Researcher: The target is the TnpV protein from Clostridia, possibly just one domain of it: MGRKKEELSIFEQMGGTYTEKDGILYPNICIGEEETEAMQNTFSGKYGDLWKKYLKENQLERYYHLVHLGQLRQKAAEINEEANELLERIMQKYLQKHKPENPDSTMEMWQLREQAKAMAEEVVLQDVVYCYH

The starting binder is a nanobody: QVQLVESGGGLVQAGGSLRLSCAASGSTSSIYLMGWYRQAPGKQRDFLAVIKRDGSTEYADSVKGRFTISRDNAKNTAYLQMNSLKVEDTAVYYCAAMGPGWFDPEYWGQGTQVTVSS

Predicted complex (target, then binder):
Amino acid sequence: MGRKKEELSIFEQMGGTYTEKDGILYPNICIGEEETEAMQNTFSGKYGDLWKKYLKENQLERYYHLVHLGQLRQKAAEINEEANELLERIMQKYLQKHKPENPDSTMEMWQLREQAKAMAEEVVLQDVVYCYH
Amino acid sequence: QVQLVESGGGLVQAGGSLRLSCAASGSTSSIYLMGWYRQAPGKQRDFLAVIKRDGSTEYADSVKGRFTISRDNAKNTAYLQMNSLKVEDTAVYYCAAMGPGWFDPEYWGQGTQVTVSS
């Protein structure tokens, strides 16, 4: 069964490859599951990676359930995005209420940003990252 | 992603000088601020100096006149020249970098030990 050469399958669009042998293309896929654990454990952002580690250490059945479904990487990326969105919202609220005494001081500005991030990150880790998903 | 690597630390006698270097690699076009901190055992971390991309600087009062921060934008490297060193300057010295936005990521080196003997 042939197909149009300029049209990519979903497998190819996601980076799937083929091995050619005697003019026949054989897909390089895993039998049984769509992805192995190693394929799903690529970088998913700071908070996504922290969540995957938390999940594996604290909720092992959920971790392997997501591996079995081929969904670990996608879920970790979603968690990372949610975490960064919450971080930004909390930092914005903090910085609206807390201003440097000297607005021209780079050191005061930097320290204030660090304070906002440290406070916001504590909430994000507790409410999003170190949680069941 | 940015990685920072400090170098130039070591043992020096009081009154001496050291020059620390902080080389940045990776997505360095995002770096606007570079700065130096230090932390001695059992003490809070001290912010020492910061330099903007345009070369403008700011220093903590505790190091004004003794420490000079500089940067080479072509090499993506910041330097801390430390003169007239005192035993109280003994600490782990950290390089940090940040972009111009309030929500931009902040990067830290792993630190280099400076020990000033009397």

Where do they meet?

Modeller: At a mostly helical site. The nanobody's CDR3 loop reaches the target's Glu88, Met91, Gln92, Leu95 and Arg113. Its other loops and framework cover the stretch from Ser105 to Glu114, with several side chains gathered around Trp110. Numbering is sequential along each chain, not by an antibody scheme. All structures and binding outcomes here come from computation, not experiment.

Researcher: Taking the starting design as the baseline, what does P100V do?

Modeller: The binder's Pro100, in CDR3, only grazes the target's Arg113. With valine the modelled interaction gets weaker, and no reliable pose emerges. So little contact explains little; perhaps a branched side chain suits this bend poorly.

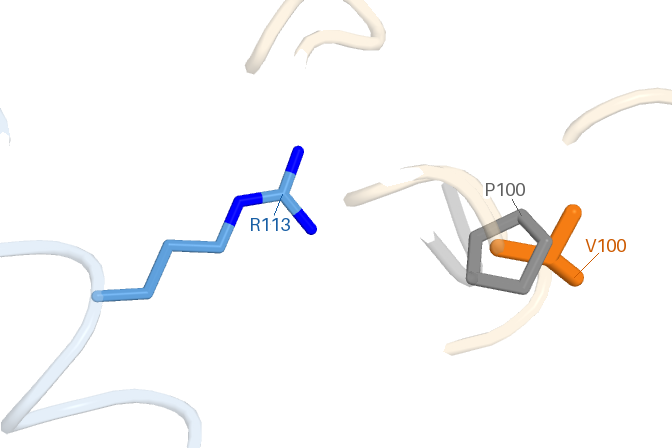
P100V beside the target's Arg113, with the old side chain gray, the new one orange and target residues blue. Dashes in these pictures mark polar contacts in a single prediction; only those that persist from model to model count as bonds in the text.

Researcher: And G99D, next door?

Modeller: Gly99 hydrogen-bonds through its backbone to the target's Arg113. The modelled interaction becomes much weaker, and the binder cannot be placed with confidence. Aspartate might seem a natural partner for arginine, but the loop may need glycine's flexibility or small size.

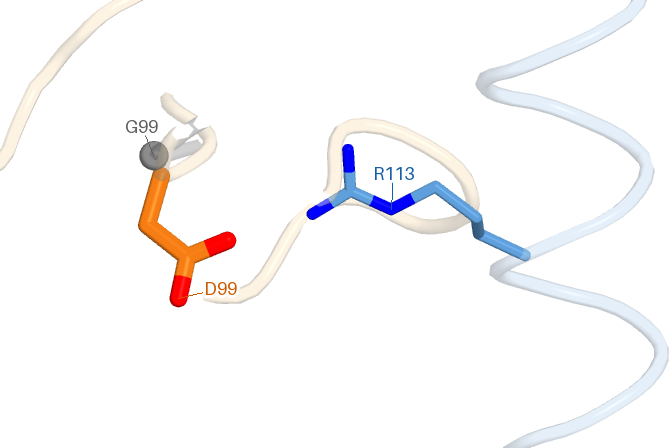
G99D overlaid on the earlier pose, with the target's Arg113.

Researcher: What about M98R?

Modeller: Met98, also in CDR3, lies against the target's Trp110 and Arg113. The modelled interaction gets stronger, and this design becomes the baseline. Arg98 keeps those contacts despite the nearby positive charge, plausibly because arginine stacks well on aromatic rings. The binder's Trp102 also shifts, leaving the target's Met109 to touch Ala116 and Met91 and hydrogen-bond to the Met91 backbone. That may contribute too.

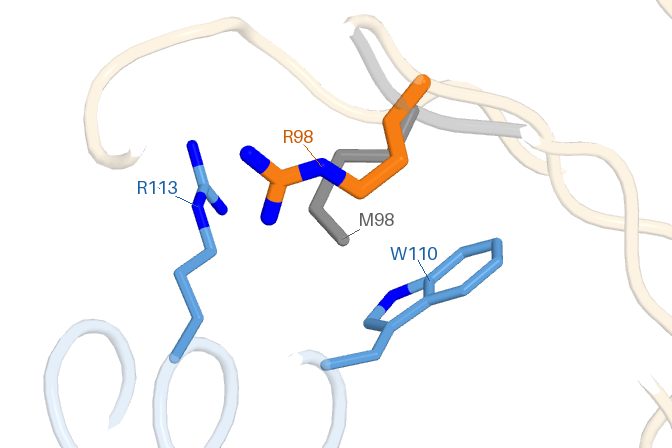
M98R with the target's Trp110 and Arg113.

Researcher: How does E106T fare?

Modeller: In this baseline, the binder's Glu106 in CDR3 forms a salt bridge with the target's Arg113. Threonine leaves the modelled interaction far weaker, with no dependable pose. In this setting, the negative charge may be needed to offset Arg113 and the binder's own Arg98.

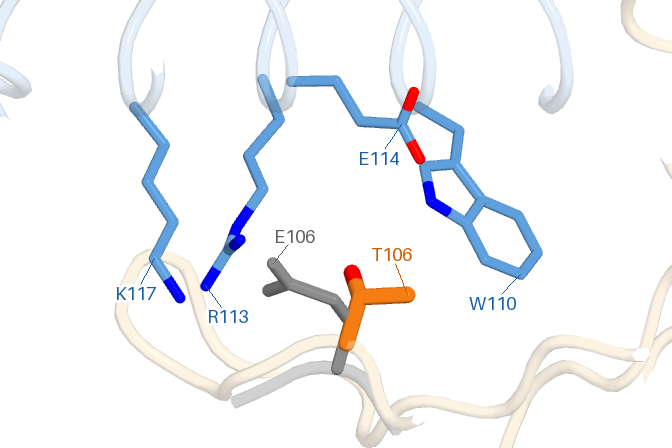
E106T overlaid on the earlier pose, with the target's Trp110, Arg113, Glu114 and Lys117.

Researcher: What happens with F103L?

Modeller: The binder's Phe103, in CDR3, rests on the target's Glu88, Met91 and Gln92. The modelled interaction weakens sharply, and the placement is uncertain. Leucine is hydrophobic too, but probably cannot cover this helix surface as a flat ring does.

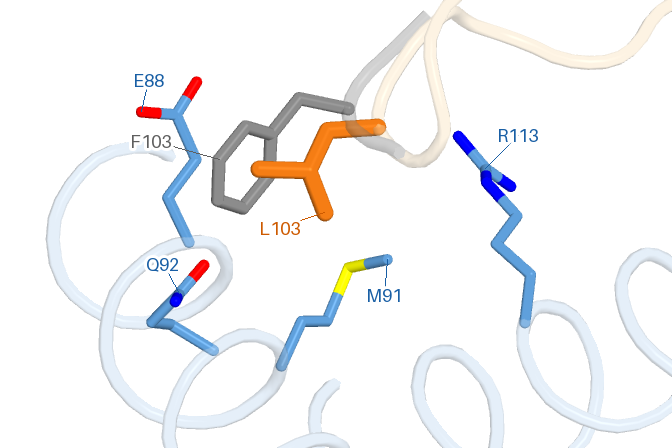
F103L overlaid on the earlier pose, with the target's Glu88, Met91, Gln92 and Arg113.

Researcher: And F103P?

Modeller: That replaces the same ring on the same patch. Again the modelled interaction is much weaker, without a trustworthy pose. Proline offers less surface and restricts the backbone, and either could matter.

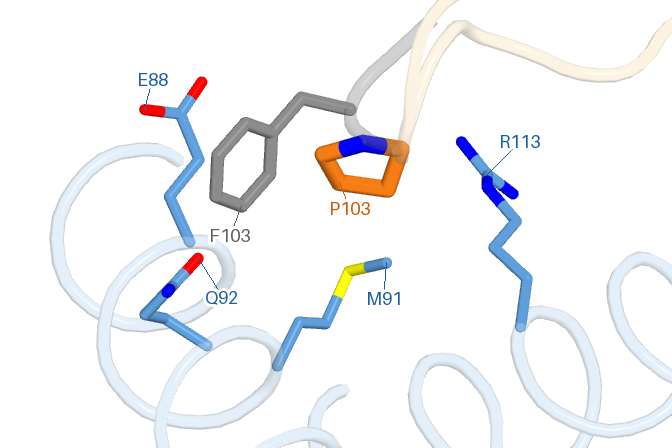
F103P overlaid on the earlier pose, with the target's Glu88, Met91, Gln92 and Arg113.

Researcher: Suppose L33F, G35W and A97W come together?

Modeller: Leu33 in CDR1 touches the target's Thr106 and Trp110, while Gly35 in CDR1 and Ala97 in CDR3 just brush Trp110. The modelled interaction gets far weaker, and no convincing complex forms. The added rings probably crowd Trp110 or disturb the nanobody's fold, though no single substitution can be blamed.

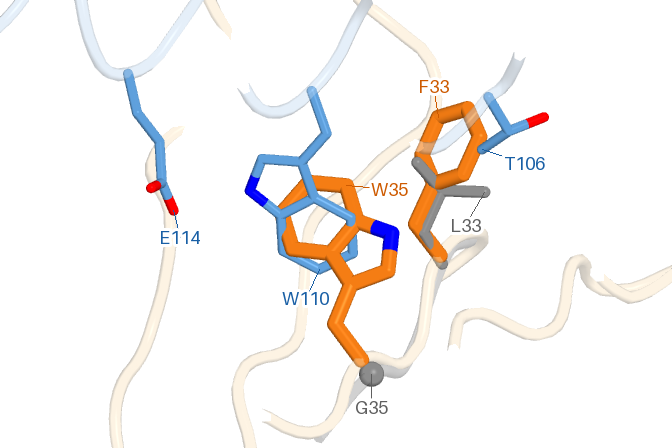
L33F and G35W overlaid on the earlier pose, with the target's Thr106, Trp110 and Glu114.

Researcher: What about L33K, G35E and R98I?

Modeller: All three binder positions border the target's Trp110, with Leu33 also meeting Thr106 and Arg98 meeting Arg113. The result is a much weaker modelled interaction and no settled pose. Burying new charges beside the tryptophan could be costly, as could losing Arg98; the effects cannot be separated.

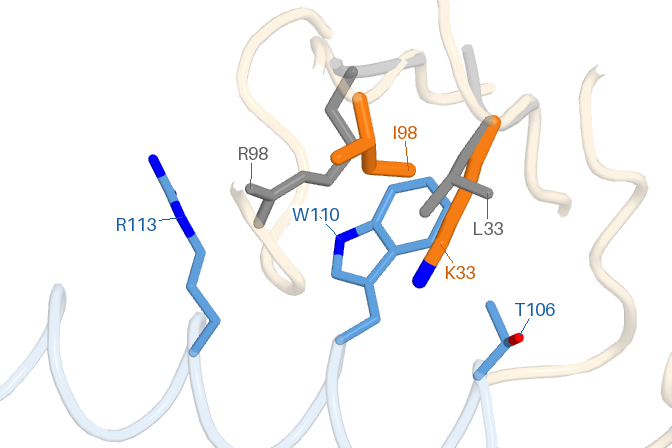
L33K and R98I overlaid on the earlier pose, with the target's Thr106, Trp110 and Arg113.

Researcher: What does E58D do?

Modeller: Glu58 in CDR2 lies along the target's Ser105 and Met107, hydrogen-bonding to Ser105 and to the backbone of Thr106 and Met107. With aspartate the modelled interaction weakens greatly, and the pose is unreliable. The charge is unchanged, so reach is the likely issue: one carbon shorter, it may miss those partners.

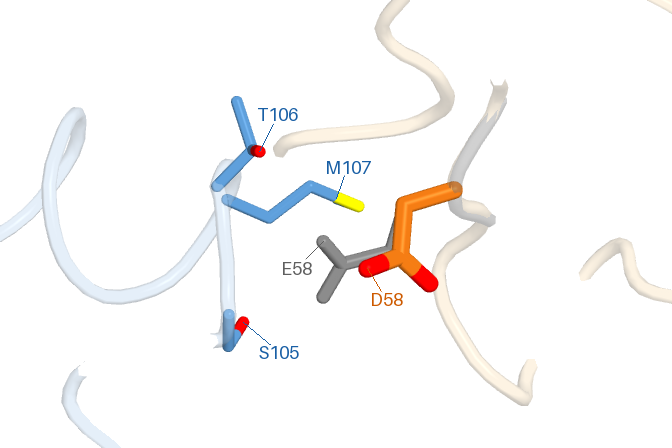
E58D overlaid on the earlier pose, with the target's Ser105, Thr106 and Met107.

Researcher: And V50Y?

Modeller: Val50 in CDR2 nestles against the target's Thr106, Met107 and Trp110. Tyrosine makes the modelled interaction far weaker, with no clear placement. The space probably cannot take a large ring.

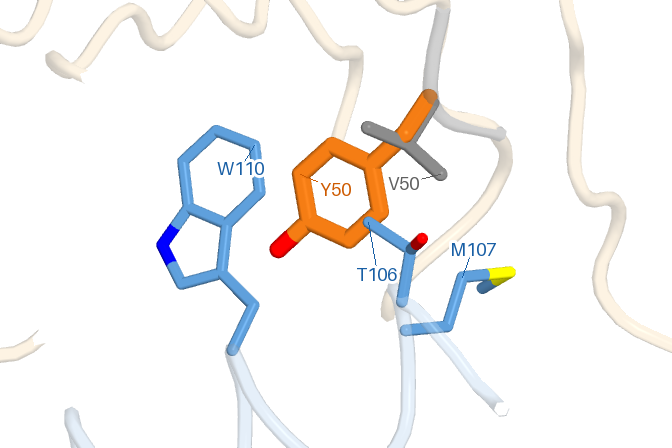
V50Y overlaid on the earlier pose, with the target's Thr106, Met107 and Trp110.

Researcher: How about W102V, F103G and E106K together?

Modeller: Trp102 contacts the target's Met91, Leu95, Leu112, Arg113 and Ala116, with hydrogen bonds to Met91 and Arg113. Phe103 covers the patch around Glu88, and Glu106 pairs with Arg113. The modelled interaction becomes much weaker, and no credible pose remains. Stripping both aromatic rings and reversing a charge near Arg113 could each contribute.

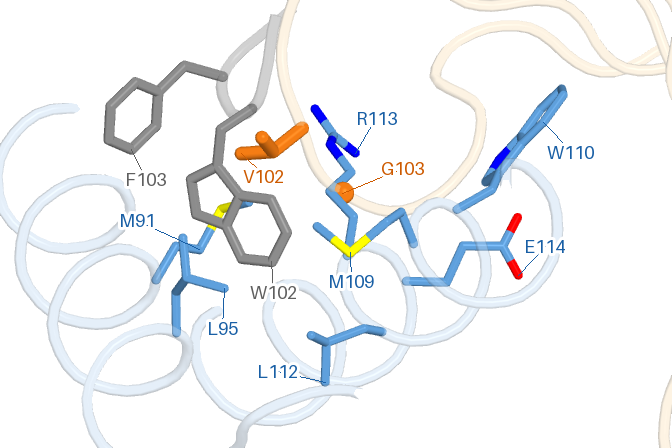
W102V and F103G overlaid on the earlier pose, with target residues including Met91, Leu95, Leu112 and Arg113.

Researcher: And S30G and Y32E combined with E106T?

Modeller: Ser30 and Tyr32, in CDR1, make no lasting target contact, and Glu106 has its salt bridge to Arg113. The modelled interaction gets much stronger, so all three substitutions enter the baseline. The binder's new Thr106 touches the target's Trp110 and hydrogen-bonds to it and to Glu114, while framework Tyr37 loses its bond to Glu114.

Gly30 and Glu32 still make no steady contact. Since E106T alone is strongly unfavorable in the predictions, one or both apparently change its setting, perhaps through loop shape or by restoring negative charge. The contacts do not show how.

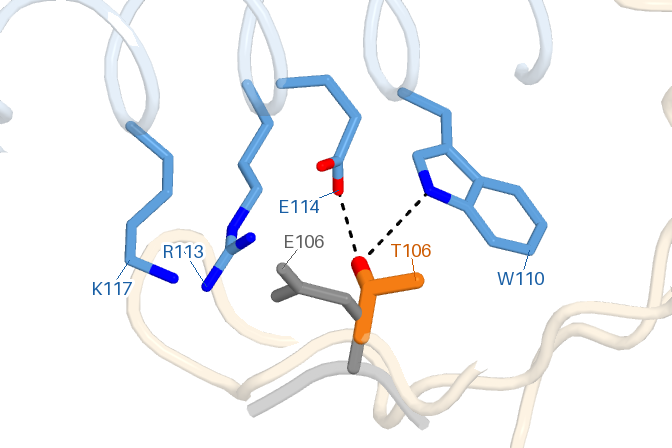
E106T with the target's Trp110, Arg113, Glu114 and Lys117.

Researcher: From there, what do L33M, A96H and F103I do?

Modeller: Leu33 touches the target's Thr106 and Trp110, Ala96 in CDR3 sits against Trp110, and Phe103 now rests on Glu88. The modelled interaction is far weaker, and the pose is in doubt. Losing the ring fits the other results at position 103, but histidine could also crowd Trp110, and methionine's share is unknown.

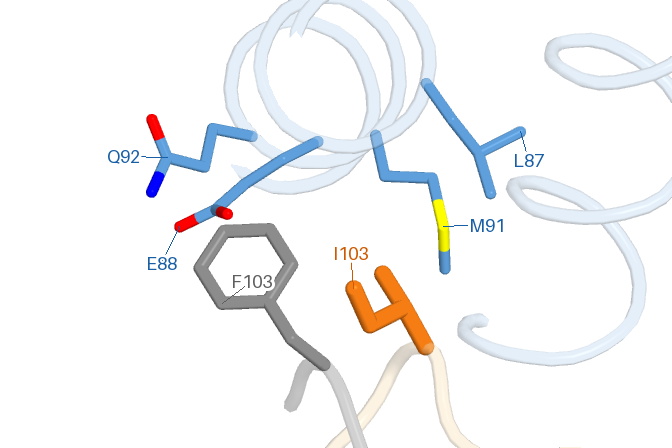
F103I with the target's Leu87, Glu88, Met91 and Gln92.

Researcher: What about D104M?

Modeller: Asp104 in CDR3 hydrogen-bonds through its backbone to the target's Arg113. Methionine gives a much weaker modelled interaction. That bond survives, and Phe103 gains a similar one. However, Arg98 loses contact with Arg113, and Trp102 loses both its bond to the Met91 backbone and its contact with Leu112. Aspartate may hold the loop in shape or help balance the nearby arginines.

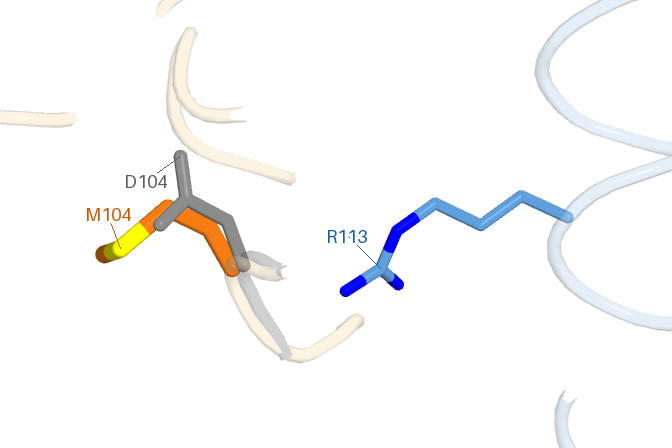
D104M with the target's Arg113.

Researcher: And V50F?

Modeller: Val50 still sits against the target's Thr106, Met107 and Trp110. The modelled interaction weakens greatly, leaving no reliable pose. Phenylalanine behaves like tyrosine here, which points to bulk, and not the hydroxyl, as the problem.

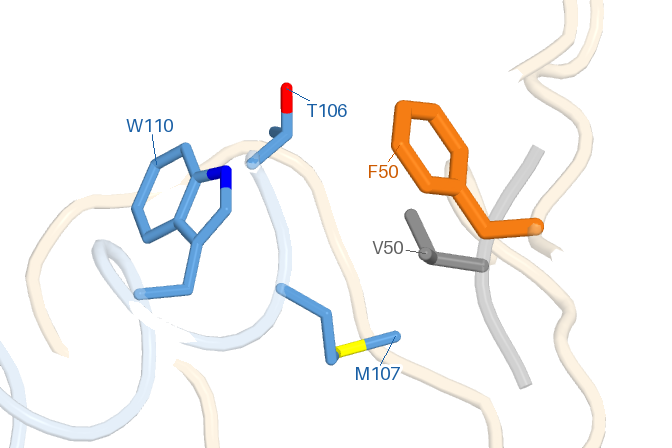
V50F with the target's Thr106, Met107 and Trp110.

Researcher: What does P100A do?

Modeller: Pro100 has no persistent target contact in this baseline. The modelled interaction is essentially unchanged, and the baseline stays. Alanine makes no steady contact either, so proline's ring seems dispensable. Valine's poorer result may reflect its branching or the different baseline.

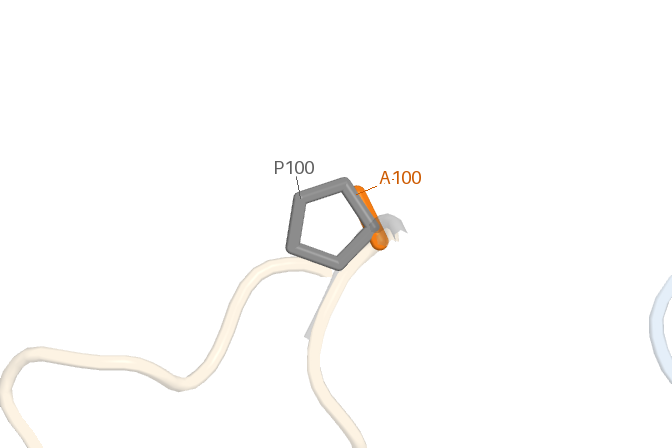
P100A, with no target residue close enough to be drawn.

Researcher: Which design is best overall?

Modeller: The one carrying S30G, Y32E, M98R and E106T. Its modelled interaction is much stronger than the starting design's, though its interface is predicted with only moderate confidence: QVQLVESGGGLVQAGGSLRLSCAASGSTSGIELMGWYRQAPGKQRDFLAVIKRDGSTEYADSVKGRFTISRDNAKNTAYLQMNSLKVEDTAVYYCAARGPGWFDPTYWGQGTQVTVSS

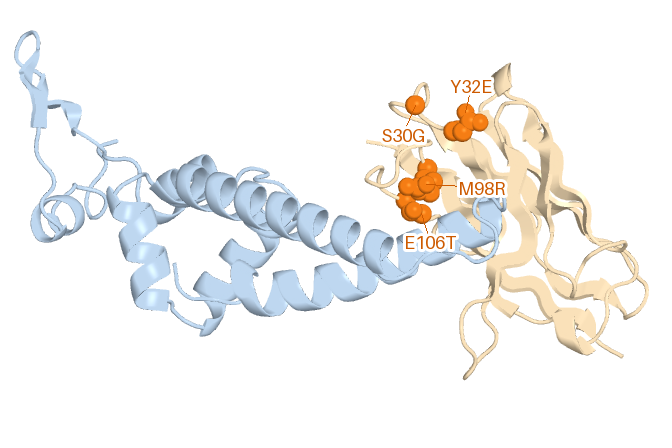
The final complex, with the target pale blue, the binder pale orange and side chains that differ from the start as orange spheres.

Researcher: So what does this target want from a binder?

Modeller: The predictions favor a snug fit around the target's Trp110 and neighboring Thr106 and Met107. The binder supplies this with compact hydrophobic Leu33, Val50 and Ala96, supported by Phe47 and Lys52, with Arg98 spanning Trp110 and Arg113. They favor glutamate's full reach at binder position 58, and aromatic Trp102 and Phe103 against the helix bearing the target's Glu88, Met91 and Leu95. Near the target's Arg113, they favor keeping the binder's Gly99 and Asp104. Threonine at binder position 106 is favored only alongside the CDR1 pair Gly30 and Glu32; without them, glutamate is preferred.

They argue against adding bulky rings around Trp110, shortening Glu58 or removing the CDR3 aromatics, and probably against burying new charges at binder positions 33 and 35.